Client: What surface of archaeal translation initiation factor 1A does this nanobody cover?

The target sequence is: MPRRKKHGDSGPKKIRIARARNGEVYGVVLRMLGNSRLKVYCFDGKVRNARIRGKLVKRMWIREEDVVIVSPWEFQDDKADIVYRYTRSQVSWLQRKGYIPHNYLEEMFDQL

The starting nanobody is: QWQLVESGGGLVQAGGSLRLSCTASGFTISTYFLGWYRQTAGNEREWVALITPKGTTRYADSVKGRFTISRDNAKNTVYLQMNSLKPEDTAVYYCTATGVSDEDNDALQYWGQGTPVTVSS

Structure prediction before any mutation:
Amino acid sequence: MPRRKKHGDSGPKKIRIARARNGEVYGVVLRMLGNSRLKVYCFDGKVRNARIRGKLVKRMWIREEDVVIVSPWEFQDDKADIVYRYTRSQVSWLQRKGYIPHNYLEEMFDQL
Amino acid sequence: QWQLVESGGGLVQAGGSLRLSCTASGFTISTYFLGWYRQTAGNEREWVALITPKGTTRYADSVKGRFTISRDNAKNTVYLQMNSLKPEDTAVYYCTATGVSDEDNDALQYWGQGTPVTVSS
């Protein structure tokens, strides 16, 4: 099968949005715990112990202070799966569009 | 036993500068969010500045461009450089350190005793 030409760089890039109807929540990484575990301050006001699922571990370079989407577990709301990790420019876009607060670090600092 | 101790406060004329220091003992600050609050008589504490473990800084609008927060993890110390001081900066300044327990999701927060700053006209 011939290889199709890749889409060019001229178009706008789509940015993944948290799906509130699926229970997804934005958050900021507070600490890496090892073994694909991390603490996330979620913008619903809760700190969760999140995991990076096995098939995503090699593809997701998550660091402290990254903005992420998490999916809380159904029967353990203090635990979650990591769904997505944003770049710094994507975080700026989310702030400008009103998806996350401009002052999320200040809110986290005050709320903790 | 933990402790945060502020120093460097005092009396200064408007337009002057002061550098506040806050040194931790009994715990290390490297993984903590550090910040400064201030309080005037009869009012609630007002957030001034924060610095994250990775060095990201944020400031209240009233001090932006005049104050600089920094951290020195090797000295277990956070600083607030205050320039172009105004009479409305007169307050007791408190440092704080905020983190999350590794063992559960409880917040850990430490406060200093405060250091008074007076800015005269």

Consultant: It covers a helical stretch bearing the target's M108, F109 and L112, strands carrying L30, R31, K39 and V47, and an acidic patch at E64 and E65. Numbering is sequential along each chain, with no antibody scheme. All structures and binding outcomes here are predictions from a modeled interface, not measurements.

Client: What does L34P do? The binder's L34, in CDR1, only grazes the target's F109.

Consultant: Predicted affinity is much lower, and the candidate has no reliable bound arrangement. Proline removes a backbone hydrogen-bond donor and restricts the chain, so it may disturb the nanobody's own fold.

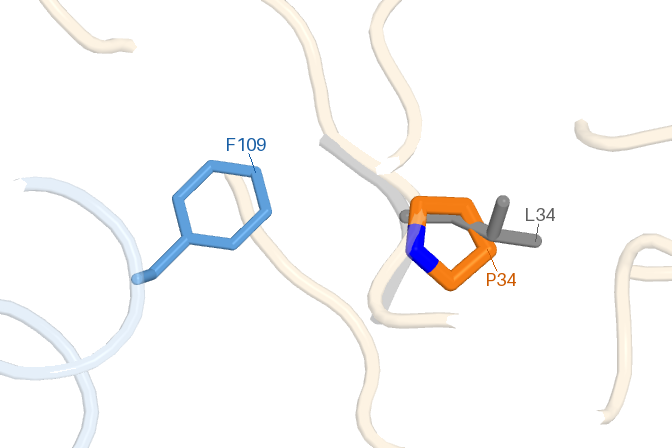
L34P is overlaid on the earlier pose near target F109, with the old side chain gray, the new one orange and the target blue. The close-ups each come from a single predicted structure, whose polar contacts are dashed; some don't hold up in repeat predictions, and the text doesn't count them.

Client: And L50Y? That CDR2 leucine rests against the target's E106 and F109.

Consultant: It is predicted to bind far worse. No dependable placement emerges, so the new contacts are unknown. Tyrosine is probably too bulky for the space beside the helix.

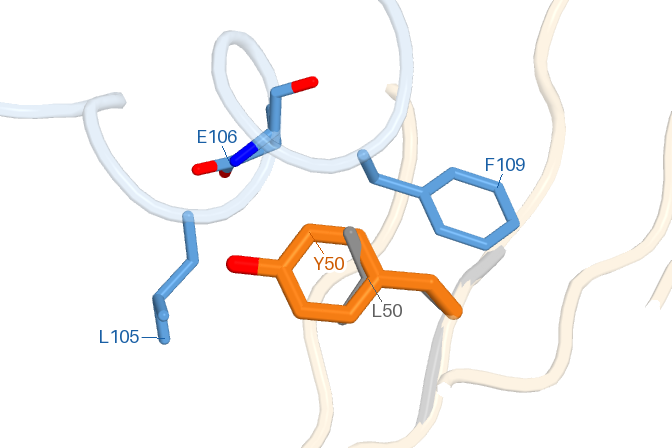
L50Y is overlaid on the earlier pose beside target L105, E106 and F109.

Client: The binder's framework T96 also touches target F109. How does T96W fare?

Consultant: This candidate is expected to be a much weaker binder, again without a trustworthy pose. The large indole likely takes up room that target F109 needs. The starting design remains the current lead.

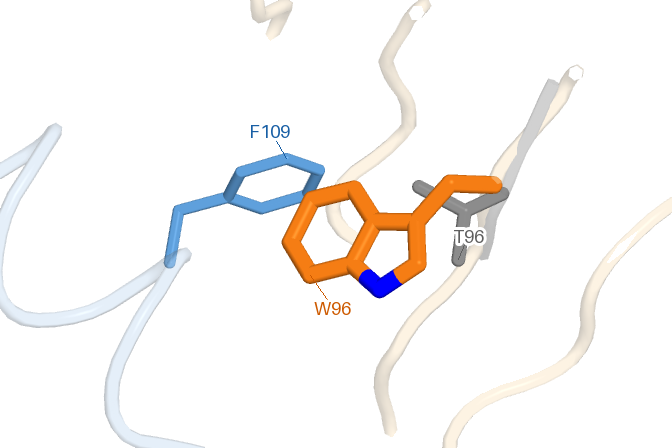
T96W is overlaid on the earlier pose next to target F109.

Client: What about A107V, where the CDR3 alanine meets the target's L112?

Consultant: Predicted affinity is much higher, and this becomes the current lead. Valine keeps target L112 and also reaches V47, plausibly filling a small hydrophobic gap. Nearby, binder N105 gains contact with target L33, although some hydrogen bonds disappear, including that from binder T56 to target E65.

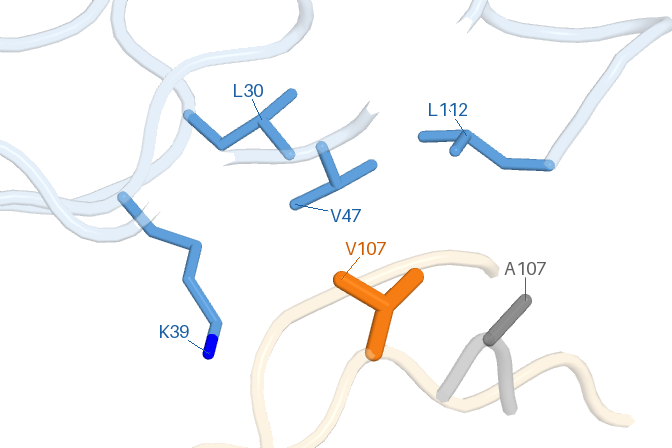
A107V is shown with target L30, K39, V47 and L112.

Client: In CDR1, F33 lies against the target's L30, M108 and F109. What happens with F33Y?

Consultant: It is far inferior to the current lead by the score. Tyrosine retains those neighbors and adds a hydrogen bond to the backbone of target L30. That bond may not repay the cost of burying a hydroxyl in such an oily spot.

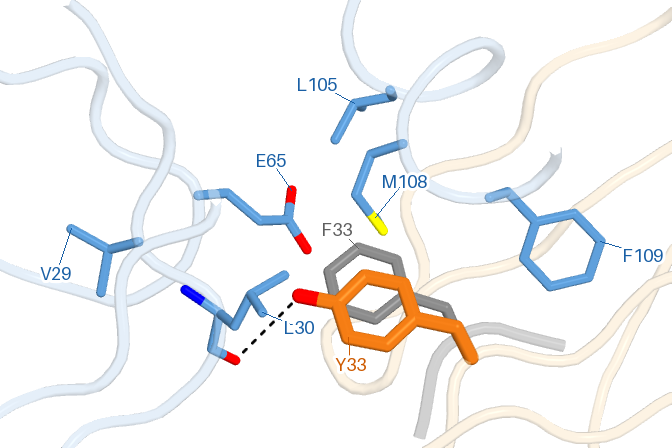
F33Y is shown among target residues including L30, M108 and F109.

Client: And K54H? This CDR2 lysine lies along the target's E64 and E65, with a backbone hydrogen bond to E65.

Consultant: The candidate is predicted to bind much worse. Histidine keeps those contacts and adds a hydrogen bond to target E64, while binder N105 loses target L33. The contacts do not readily explain so large a drop.

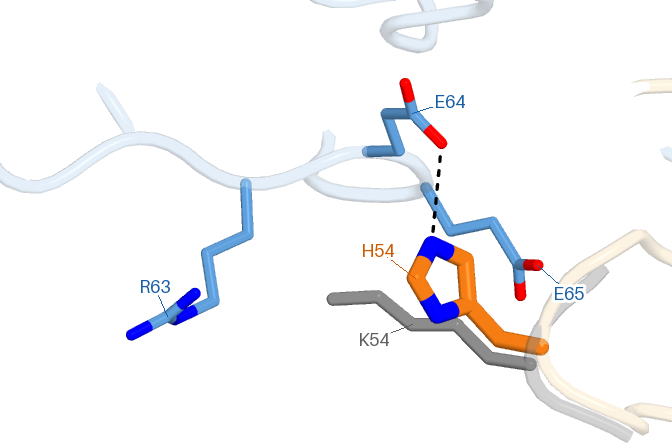
K54H appears beside target R63, E64 and E65.

Client: The current lead's V107 touches target V47 and L112. What does V107M give?

Consultant: Much lower predicted affinity, so valine stays. Methionine keeps target V47 and reaches L30 and M108, but gives up L112. The longer, flexible chain seems to overshoot a space that valine fits and alanine underfills.

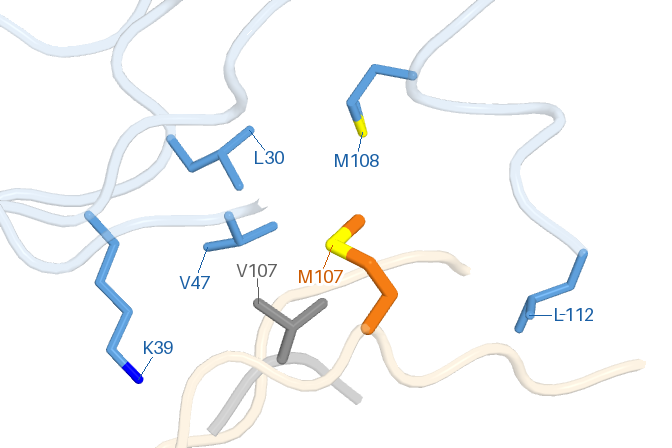
V107M is shown with target L30, K39, V47, M108 and L112.

Client: How about T31Y? The binder's T31, in CDR1, sits against the target's R31.

Consultant: It is expected to be a far weaker binder. Tyrosine still meets target R31, but binder V100 loses its packing against that arginine and binder N105 loses target L33. The ring may be nudging CDR3 aside.

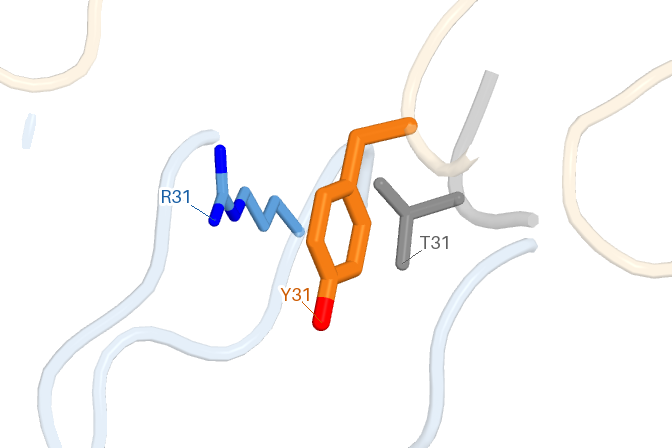
T31Y is drawn next to target R31.

Client: What of L34I, at the binder leucine that just brushes target F109?

Consultant: It is predicted to bind worse. Isoleucine makes the same marginal contact, and binder T31 loses target R31. Taken with the proline result, this suggests that leucine helps hold CDR1 in shape.

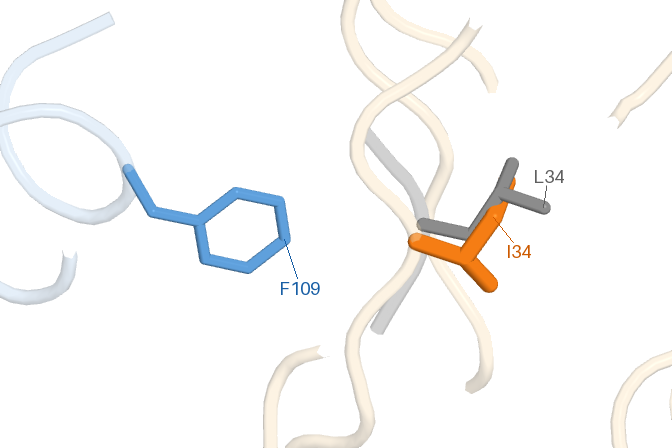
L34I is drawn near target F109.

Client: The binder's Q109, in CDR3, hardly reaches the target's F109 and L112. What does Q109R do?

Consultant: It is superior by the score and joins A107V in the current lead. Arginine hydrogen-bonds to the backbone of target F109 and L112 and leans against L112. Its length and positive charge probably suit the exposed carbonyls at the helix's end, though contacts elsewhere shift too.

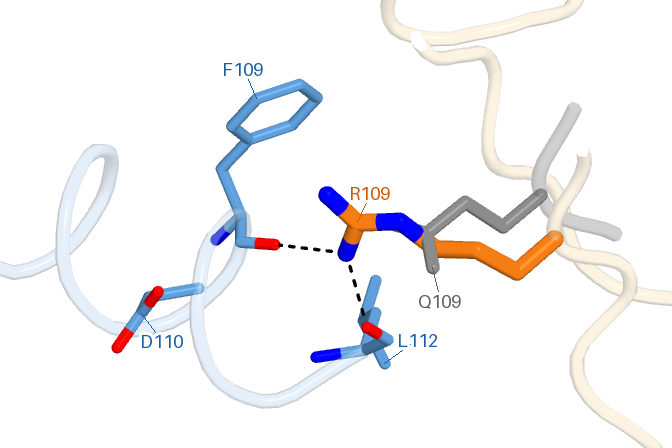
Q109R is shown with target F109, D110 and L112.

Client: And T98L? That CDR3 threonine contacts the target's F109 and L112.

Consultant: Predicted affinity is higher, so this change is carried forward as well. Leucine has the same partners, and the likely benefit is a fuller, wholly nonpolar fit against these hydrophobic side chains.

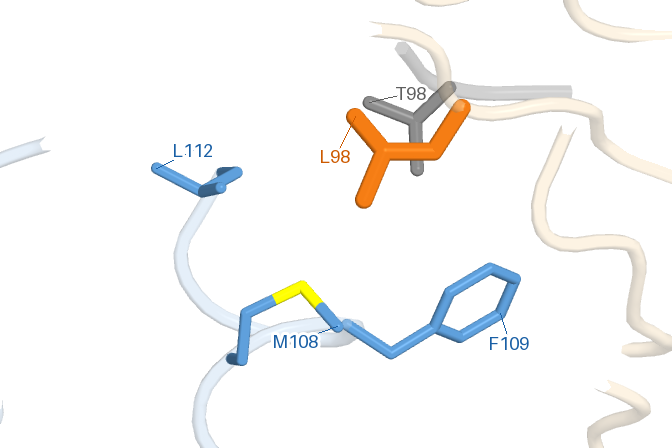
T98L appears beside target M108, F109 and L112.

Client: What about S101N, where the CDR3 serine has only a glancing contact with target K39?

Consultant: It is predicted to bind about equally well, and serine stays. Asparagine makes a backbone hydrogen bond to target K39, which probably needs no particular side chain.

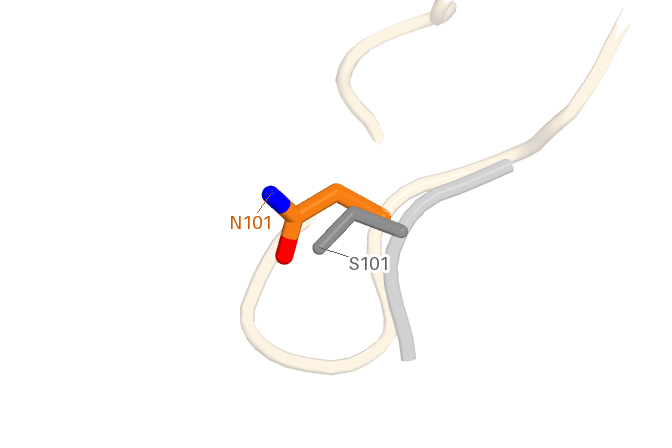
S101N is shown with no target residue close enough to draw.

Client: Binder K54 now touches target E64 and E65 and hydrogen-bonds to the E64 backbone. How does K54L compare?

Consultant: It is about level by the score and is not adopted. Leucine loses the hydrogen bond but still lies against both glutamates. Positive charge therefore seems dispensable here, and its loss alone is unlikely to explain the histidine result.

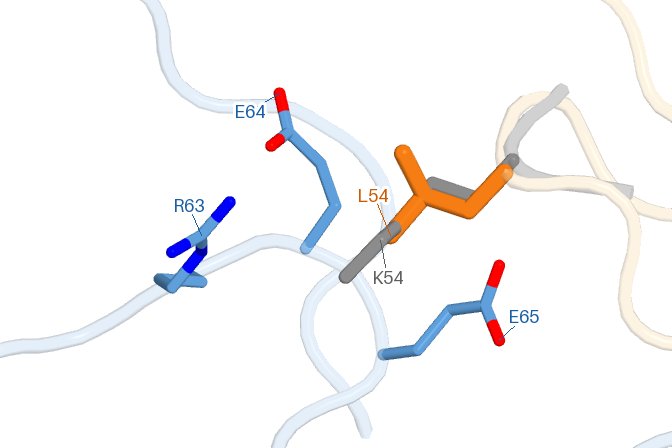
K54L is drawn with target R63, E64 and E65.

Client: And T31D, at the binder threonine resting against target R31?

Consultant: Predicted affinity is essentially unchanged, so threonine remains. Aspartate keeps the contact and forms a salt bridge with that arginine. The cost of stripping water from the charges may cancel the attraction.

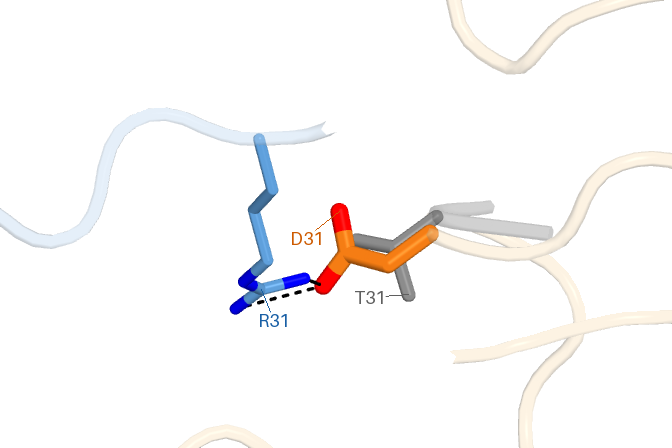
T31D appears next to target R31.

Client: What happens with L50N, given the binder leucine's contacts with target E106 and F109?

Consultant: The candidate is expected to be a weaker binder. Asparagine keeps target F109 but loses E106, as does binder R58. With tyrosine also disfavored, the position appears to need a medium-sized nonpolar side chain.

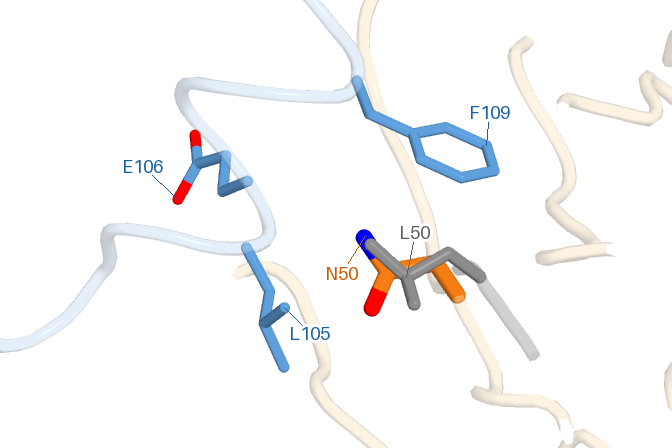
L50N is shown with target L105, E106 and F109.

Client: In CDR2, R58 lies against target E106. What does R58H do?

Consultant: It is comparable by the score, and the current lead stands. Histidine touches target L105 instead, and binder L50 likewise shifts from target E106 to L105. One helix contact apparently substitutes for another.

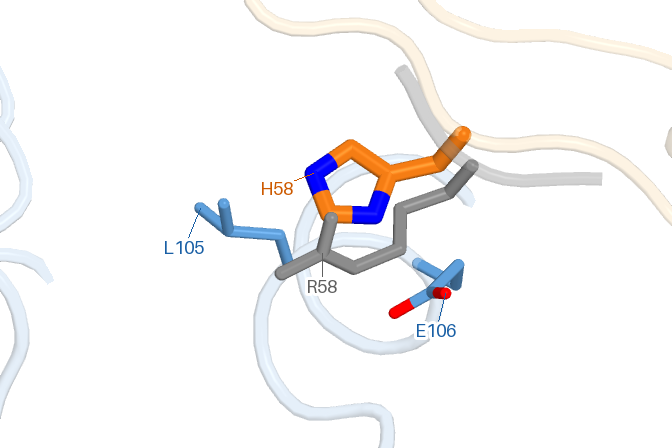
R58H is drawn beside target L105 and E106.

Client: How about D104N? That CDR3 aspartate has a backbone hydrogen bond to target K39.

Consultant: Predicted binding is about the same, so the change is left out. Asparagine preserves the bond, suggesting that the main chain matters more here than the negative charge.

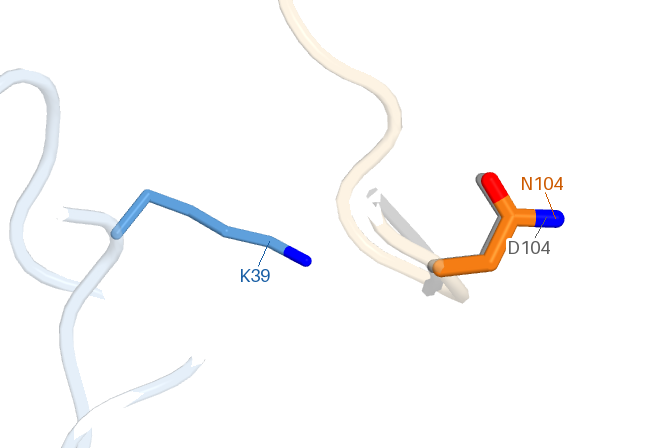
D104N is shown near target K39.

Client: And I29L, at a CDR1 residue with no persistent target contact?

Consultant: Predicted affinity holds steady, and isoleucine stays. Leucine makes no lasting contact either, and the loop presumably accommodates both.

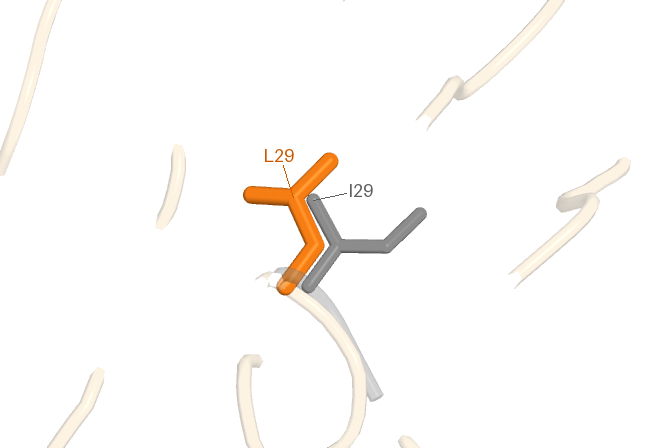
I29L appears without any target residue near enough to draw.

Client: Which design comes out best overall?

Consultant: A107V+Q109R+T98L, which has a confidently modeled interface and is predicted to bind far better than the start.

Its sequence is: QWQLVESGGGLVQAGGSLRLSCTASGFTISTYFLGWYRQTAGNEREWVALITPKGTTRYADSVKGRFTISRDNAKNTVYLQMNSLKPEDTAVYYCTALGVSDEDNDVLRYWGQGTPVTVSS

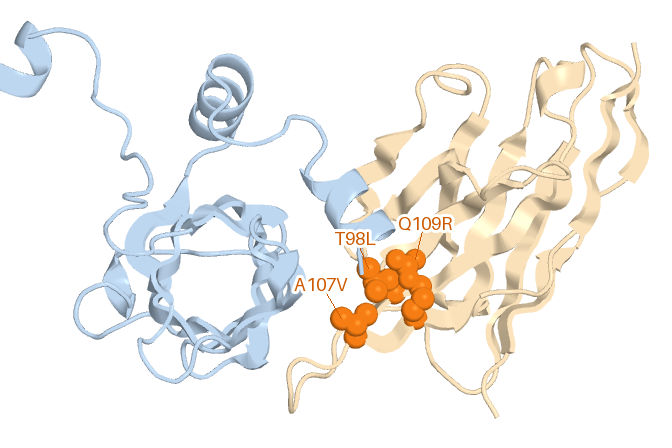
The whole complex shows the target in pale blue and the binder in pale orange, with the A107V+Q109R+T98L side chains as orange spheres.

Client: So what does this target want from a binder?

Consultant: The predictions favor a snug, largely nonpolar cradle for the target's F109, formed by binder F33, Y37, W47, L50, T96 and L98. Against target L112 they favor leucine at binder position 98 and compact valine at 107, with arginine at 109 bonding to the backbone at the helix's end.

Polar contacts surround this core, with CDR2 meeting target E64 and E65, and CDR3 meeting target R31 and K39. An added hydrogen bond or salt bridge does not by itself raise predicted affinity, and several changes at this rim are neutral. The predictions favor keeping binder L34 and avoiding large aromatics at 31, 50 and 96, a ring hydroxyl at 33, asparagine at 50, histidine at 54 and methionine at 107.